# Fitting a minibinder to the helical face of a Blautia AraC family regulator

The surface covered on this target, an AraC family transcriptional regulator from Blautia, is mostly helical, with a hydrophobic stretch next to a patch bearing arginine and lysine. The 87-residue binder lays its first helix across both, while its other helices touch the edges. All structures and binding effects here are computed rather than measured.

Target: MYLQLEVNNIAASANVSPAYLSALFKKNQGISLSDFITSQRISAAARYLTTTTMSLKEISLKCGYANQYYFSTSFKKKMGITPSAYREQHT

Starting binder: MPLSPLEEVLVLLLKLVGEAPGFRRFRRWLSDVYPRSSPRYRRRKRAYAEELRRKAERIRRRAERLPPDQARAVERHLEAVERVLAE

Predicted complex (target, then binder):
């Protein structure tokens, strides 16, 4: 609801359709706007790693990952290093 | 193919709007560890908000090259994002 409303509002202000705007984003960014938003889970997790003492297990669960290994794999894929290494570099 | 100045601003604006759920998620998770009244909660929330404000400022600067009507519309969208960040 929030995202679609904002896409509609932005498209209207530019005199383009919401579909055009979504396609523009995907062509330019290489992923859909929906997938981009989903990927923000890793960005939020990175902040959690550096601002709290929560265990990697708890962070993975709060981010909605099936298990810690999948979280660590996804995190490393996006961030280039493991969650534990990231925490050590930034704390 | 190069994007028009308006298209560049629209893509950046969509990225910023798409990041708002991540900010809200972080805020919710942070309250699990620190009370909302605590200095640690406020400082960490502010740090994330300031990161997103810097992205908003980049968009604002690029929008200066747009016709005034379009620049004003972009500013209204940035103000809506700021209201989310201030919460």
């Amino acid at each position: 609801m929030y995202l679609q409303l904002e896409v509609n509002n932005i498209a209207a202000s530019a005199n383009v359709s919401p579909a055009y705007l979504s396609a523009l984003f995907k062509k330019n960014q290489g992923i859909s706007l929906s997938d981009f938003i989903t990927s923000q889970r890793i960005s939020a997790a990175a902040r959690y790693l550096t601002t709290t003492t929560m265990s990697l297990k708890e962070i993975s669960l709060k981010c909605g990952y099936a298990n810690q290994y999948y979280f660590s794999t996804s995190f490393k894929k996006k961030m280039g290093i493991t969650p534990s290494a990231y925490r050590e570099q930034h704390t | 193919m190069p994007l028009s100045p308006l298209e560049e601003v629209l893509v950046l604006l969509l990225k910023l709007v798409g990041e708002a759920p991540g900010f809200r998620r972080f805020r919710r998770w942070l309250s699990d560890v620190y009370p909302r009244s605590s200095p640690r909660y406020r400082r960490r929330k502010r740090a994330y908000a300031e990161e997103l404000r810097r992205k908003a400022e980049r968009i604002r600067r690029r929008a200066e090259r747009l016709p005034p009507d379009q620049a004003r519309a972009v500013e209204r969208h940035l103000e809506a994002v700021e209201r989310v960040l201030a919460e």

Each round makes one mutation in the baseline, meaning the best binder so far.

## The basic patch

Y to R at position 48, in binder helix 2, probably drops affinity far below the baseline. The tyrosine rests against target R47, so arginine may introduce charge repulsion. The variant cannot be placed reliably, leaving its contacts unknown.

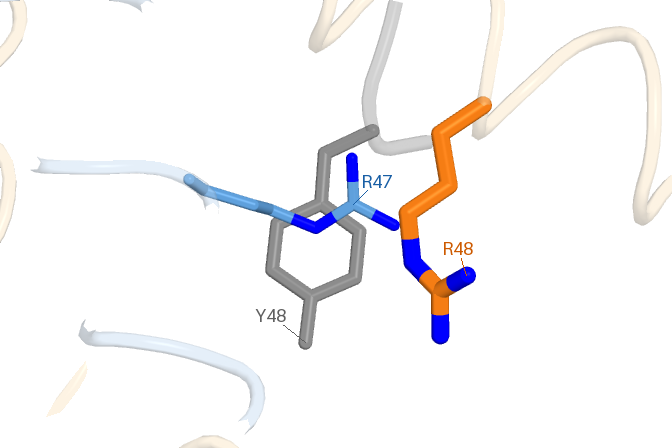
Y to R at position 48, overlaid on the earlier pose, with the old side chain gray, the new orange and target R47 blue. Throughout, dashed lines are the polar contacts of just the one model drawn; some don't hold up in repeat predictions, and the text doesn't count them.

D to E at position 32, in helix 1, is expected to make binding neither stronger nor weaker. Either acid forms a salt bridge with target K62, which apparently tolerates the extra length.

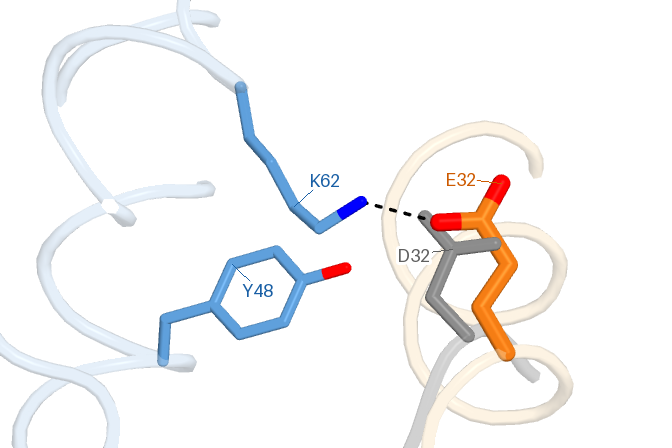
D to E at position 32, with target Y48 and K62.

With R to L at position 44, the predicted interaction is reinforced, and this becomes the baseline. The helix 2 arginine touches target T51 and hydrogen bonds to its backbone. Leucine keeps only the packing, perhaps benefiting from carrying no charge near a basic surface.

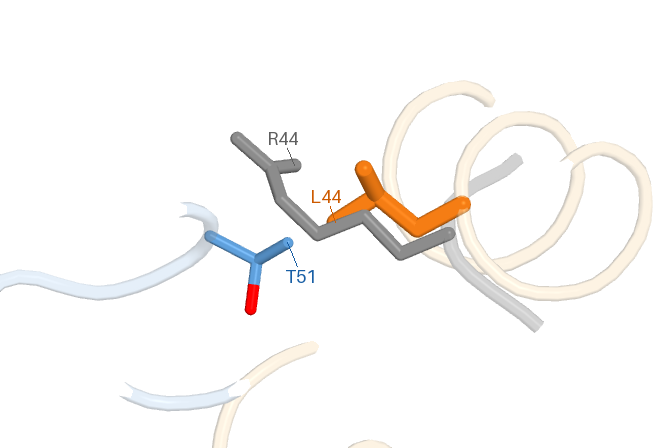
R to L at position 44, with target T51.

## The hydrophobic stretch and the flanking helices

Set against the baseline, K to M at position 15 gives indistinguishable predicted binding. Both side chains reach from helix 1 to target F25, Q29 and F36. Methionine lacks lysine's hydrogen bond to that glutamine, suggesting that a flexible chain packing here is enough.

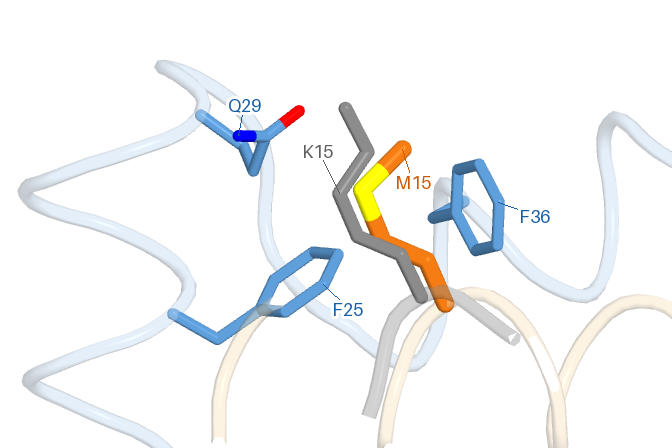
K to M at position 15, with target F25, Q29 and F36.

H to K at position 77, in helix 3, probably lowers affinity. Histidine sits against target N9 and I10 and hydrogen bonds to S13. Lysine retains target I10 and finds a salt bridge with E6, which seemingly fails to repay the lost fit.

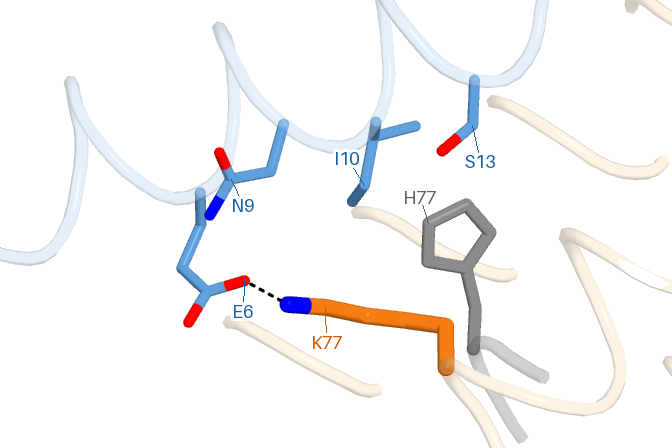
H to K at position 77, with target E6, N9, I10 and S13.

There is reason to expect much weaker binding from K to Y at position 15. Tyrosine still meets target F25, Q29 and F36, without the hydrogen bond, while binder E19 leaves target F36 and binder F26 reaches target T51. Methionine loses the same bond harmlessly, so the ring may instead disturb its neighbours in this particular baseline.

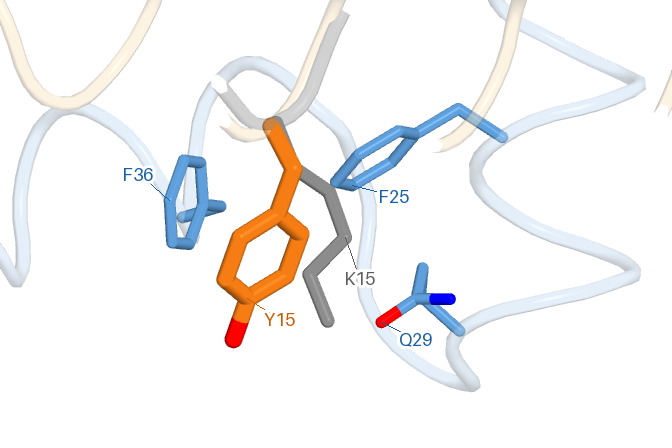
K to Y at position 15, with target F25, Q29 and F36.

Y to L at position 48 undermines the modelled interaction. Leucine gives up the contact with target R47 and finds no lasting replacement. Since arginine also fares badly, the aromatic ring's reach and flat face probably matter.

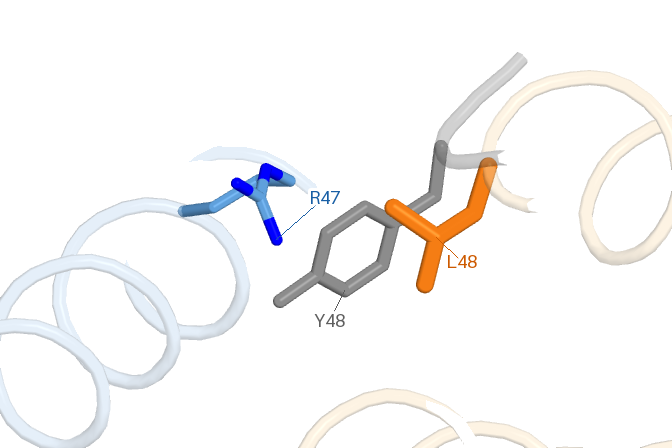
Y to L at position 48, with target R47.

H to P at position 77 matches the baseline in computed binding. Proline keeps target I10 but loses N9 and S13. Meanwhile binder A73 settles against target S13 and A14, which does not happen with lysine and may compensate.

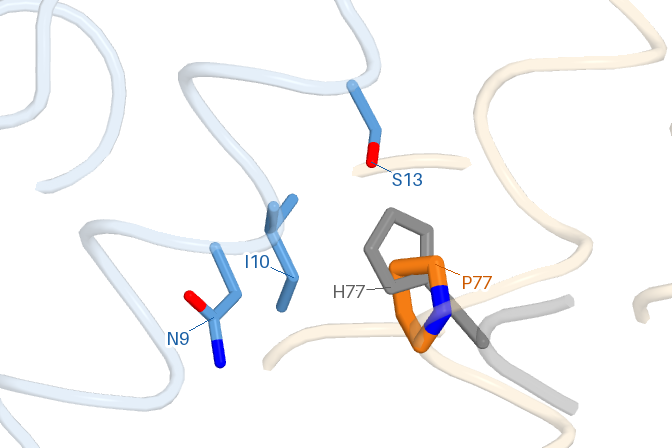
H to P at position 77, with target N9, I10 and S13.

After V to A at position 11, in helix 1, affinity probably sinks. Valine fits against target L24, N28 and Q29, whereas alanine reaches only N28, and binder L10 loses target L21. Despite some new contacts nearby, alanine seems too small for this spot.

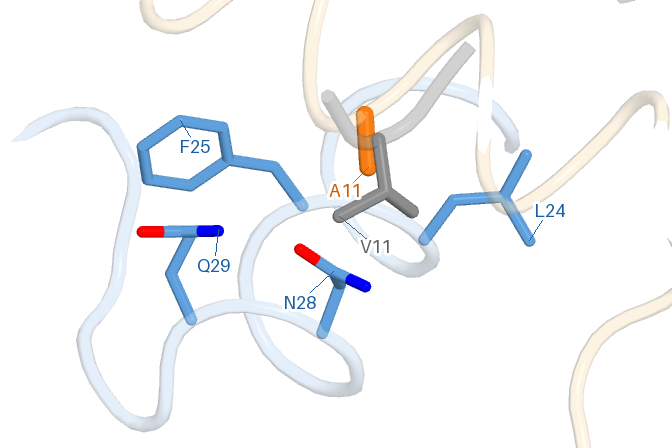
V to A at position 11, with target L24, F25, N28 and Q29.

L to M at position 3, in the binder's opening loop, is expected to leave binding strength unchanged. Both residues lean on target N28, consistent with an exchange of similarly sized hydrophobic groups.

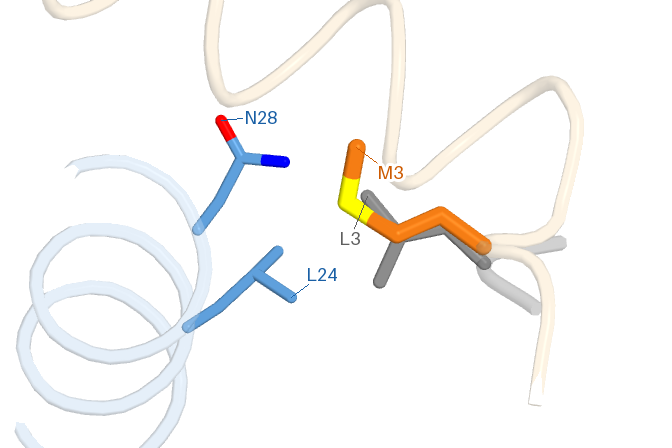
L to M at position 3, with target L24 and N28.

## Along the binder's first helix

R to L at position 25 reinforces the predicted interaction and joins L44 in the baseline. Arginine only grazes target Y48 and K62, while leucine nestles against target R41, A44 and C63. Alanine, cysteine and an arginine stem plausibly offer a nonpolar seat amid positive charges. Contacts also shift elsewhere: binder V11, L14 and V17 gain target F25, V7 and I10 respectively, while binder L44 leaves target T51.

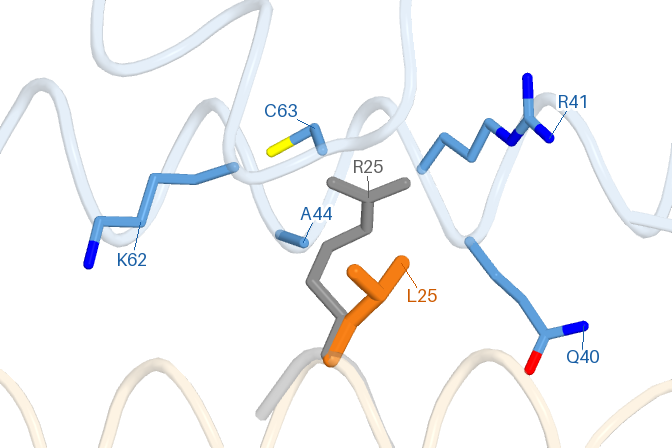
R to L at position 25, with the old binder overlaid on the new pose beside target Q40, R41, A44, K62 and C63.

Compared with that baseline, R to K at position 28 gives inferior predicted binding. Arginine brushes target Y48 and K62, and lysine holds no stable contact. That small difference explains little, though the packing just gained by binder V11, L14 and V17 also disappears.

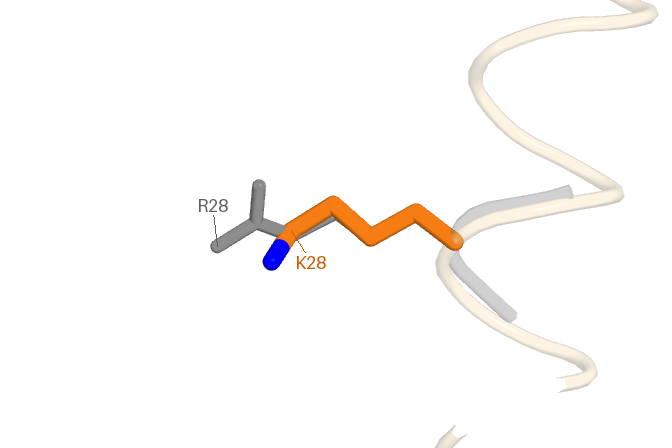
R to K at position 28, with the old binder overlaid on the new pose.

With P to Q at position 21, affinity probably stays level. Proline has no consistent partner, glutamine merely skims target L3, and some packing by binder L14, K15 and V17 is lost. Removing a proline from this helix is apparently not enough to help.

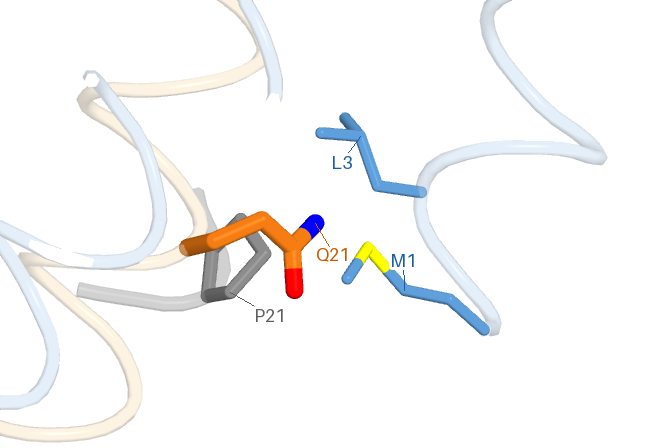
P to Q at position 21, with target M1 and L3.

Expect weaker binding from E to T at position 7. Threonine preserves packing against target L24 but loses glutamate's hydrogen bond to target Y20, probably because it is too short to reach.

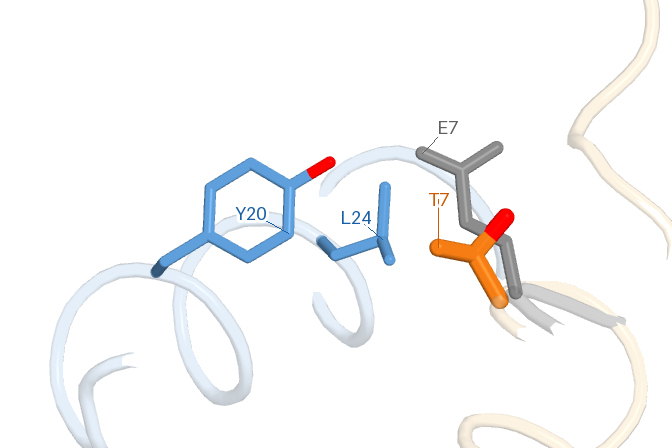
E to T at position 7, with target Y20 and L24.

W to T at position 29 undermines the computed interaction. Tryptophan spreads over target R47, Y48 and T51, with a backbone hydrogen bond to Y48 and a further bond to T51. Threonine bonds to target Y48 and touches K62, but likely cannot replace the broad ring. Binder G18 also loses its backbone hydrogen bond to target Q40.

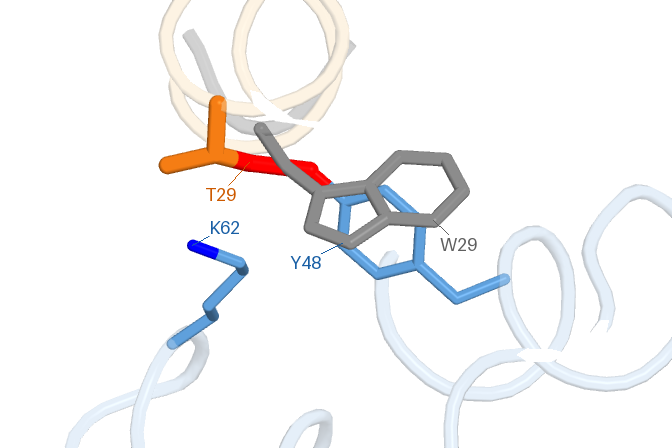
W to T at position 29, with the old binder overlaid on the new pose beside target Y48 and K62.

E to L at position 19 falls short of the baseline in modelled binding. Both side chains lie against target F36, although binder V11 loses target F25. The local contacts do not explain the decline.

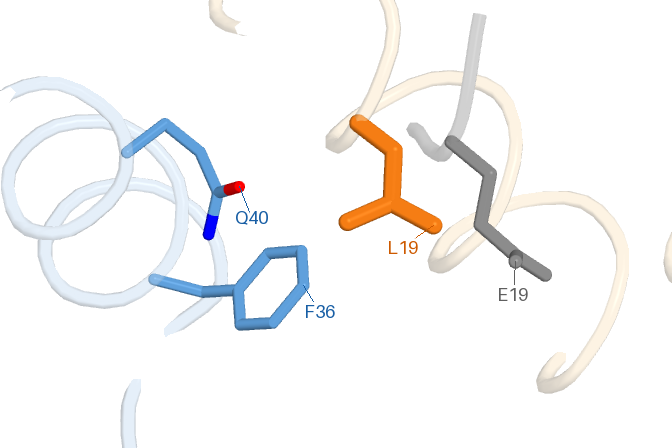
E to L at position 19, with target F36 and Q40.

P to L at position 21 probably lifts affinity above the baseline, and it is carried forward. Where proline has no regular contact, leucine lightly touches target Y2, I37 and R41, and binder L3 gains target L24. The losses elsewhere match those with glutamine, so leucine's hydrophobicity may make the difference, though such light contacts are thin evidence.

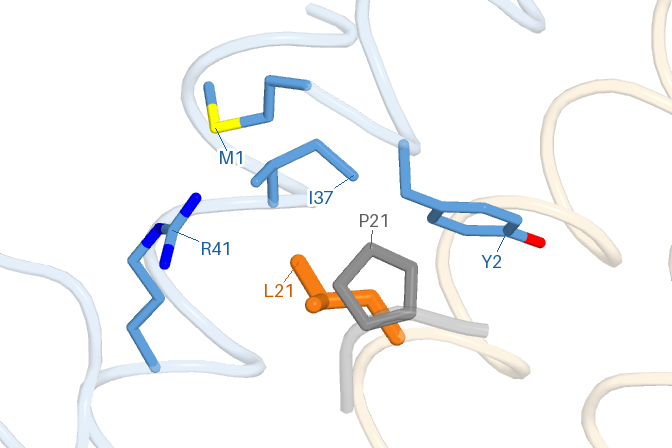
P to L at position 21, with target M1, Y2, I37 and R41.

On this baseline, R to K at position 28 is expected to neither strengthen nor weaken binding. Arginine now rests on target K62 and hydrogen bonds to its backbone, while lysine keeps just the packing. That bond seems dispensable, and the earlier penalty appears to depend on context.

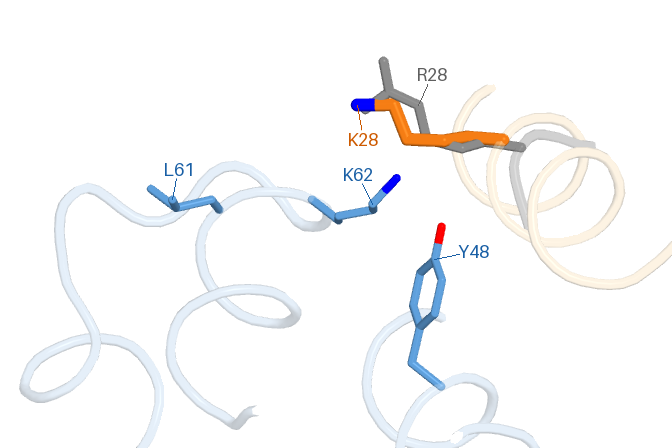
R to K at position 28, with target Y48, L61 and K62.

K to Y at position 15, set against the current baseline, is indistinguishable in predicted binding. Lysine bonds to target Q29 and touches F36; tyrosine trades the bond for packing against target F25, Q29 and F36. In this round binder E19 keeps its contact, which may explain why the ring is tolerated.

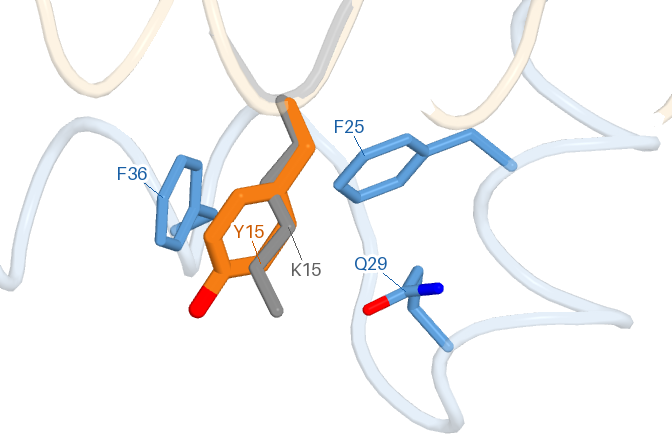
K to Y at position 15, with target F25, Q29 and F36.

## The whole interface

The best design carries R to L at position 44, R to L at position 25 and P to L at position 21. Its predicted binding is far better than the starting binder's, and its interface is modelled with confidence.

Final binder: MPLSPLEEVLVLLLKLVGEALGFRLFRRWLSDVYPRSSPRYRRLKRAYAEELRRKAERIRRRAERLPPDQARAVERHLEAVERVLAE

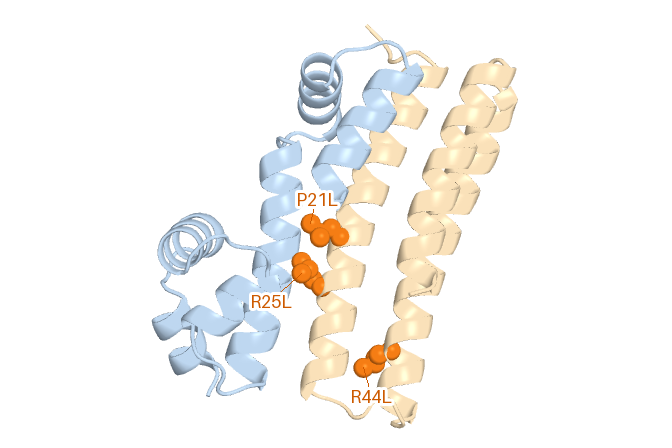
The final complex, with the target pale blue, the binder pale orange and the mutated side chains as orange spheres.

The predictions favor a first helix that covers the target's hydrophobic stretch with binder L10, V11 and L14, and reaches target Y20 with a long hydrogen bond acceptor at position 7. At the basic patch, they favor leucine at binder position 25 and the broad tryptophan at 29, with either acid at 32 pairing with target K62. Leucine is also preferred at 21 and 44, and tyrosine at 48 when tested, although none has a firm target contact in the final model.

They argue against shrinking binder positions 7, 11 or 29, placing arginine at 25, 44 or 48, or using leucine at 19 or lysine at 77. Tyrosine at 15 and lysine at 28 are harmful on one baseline and neutral on another, so a mutation's predicted effect is worth rechecking whenever nearby residues change.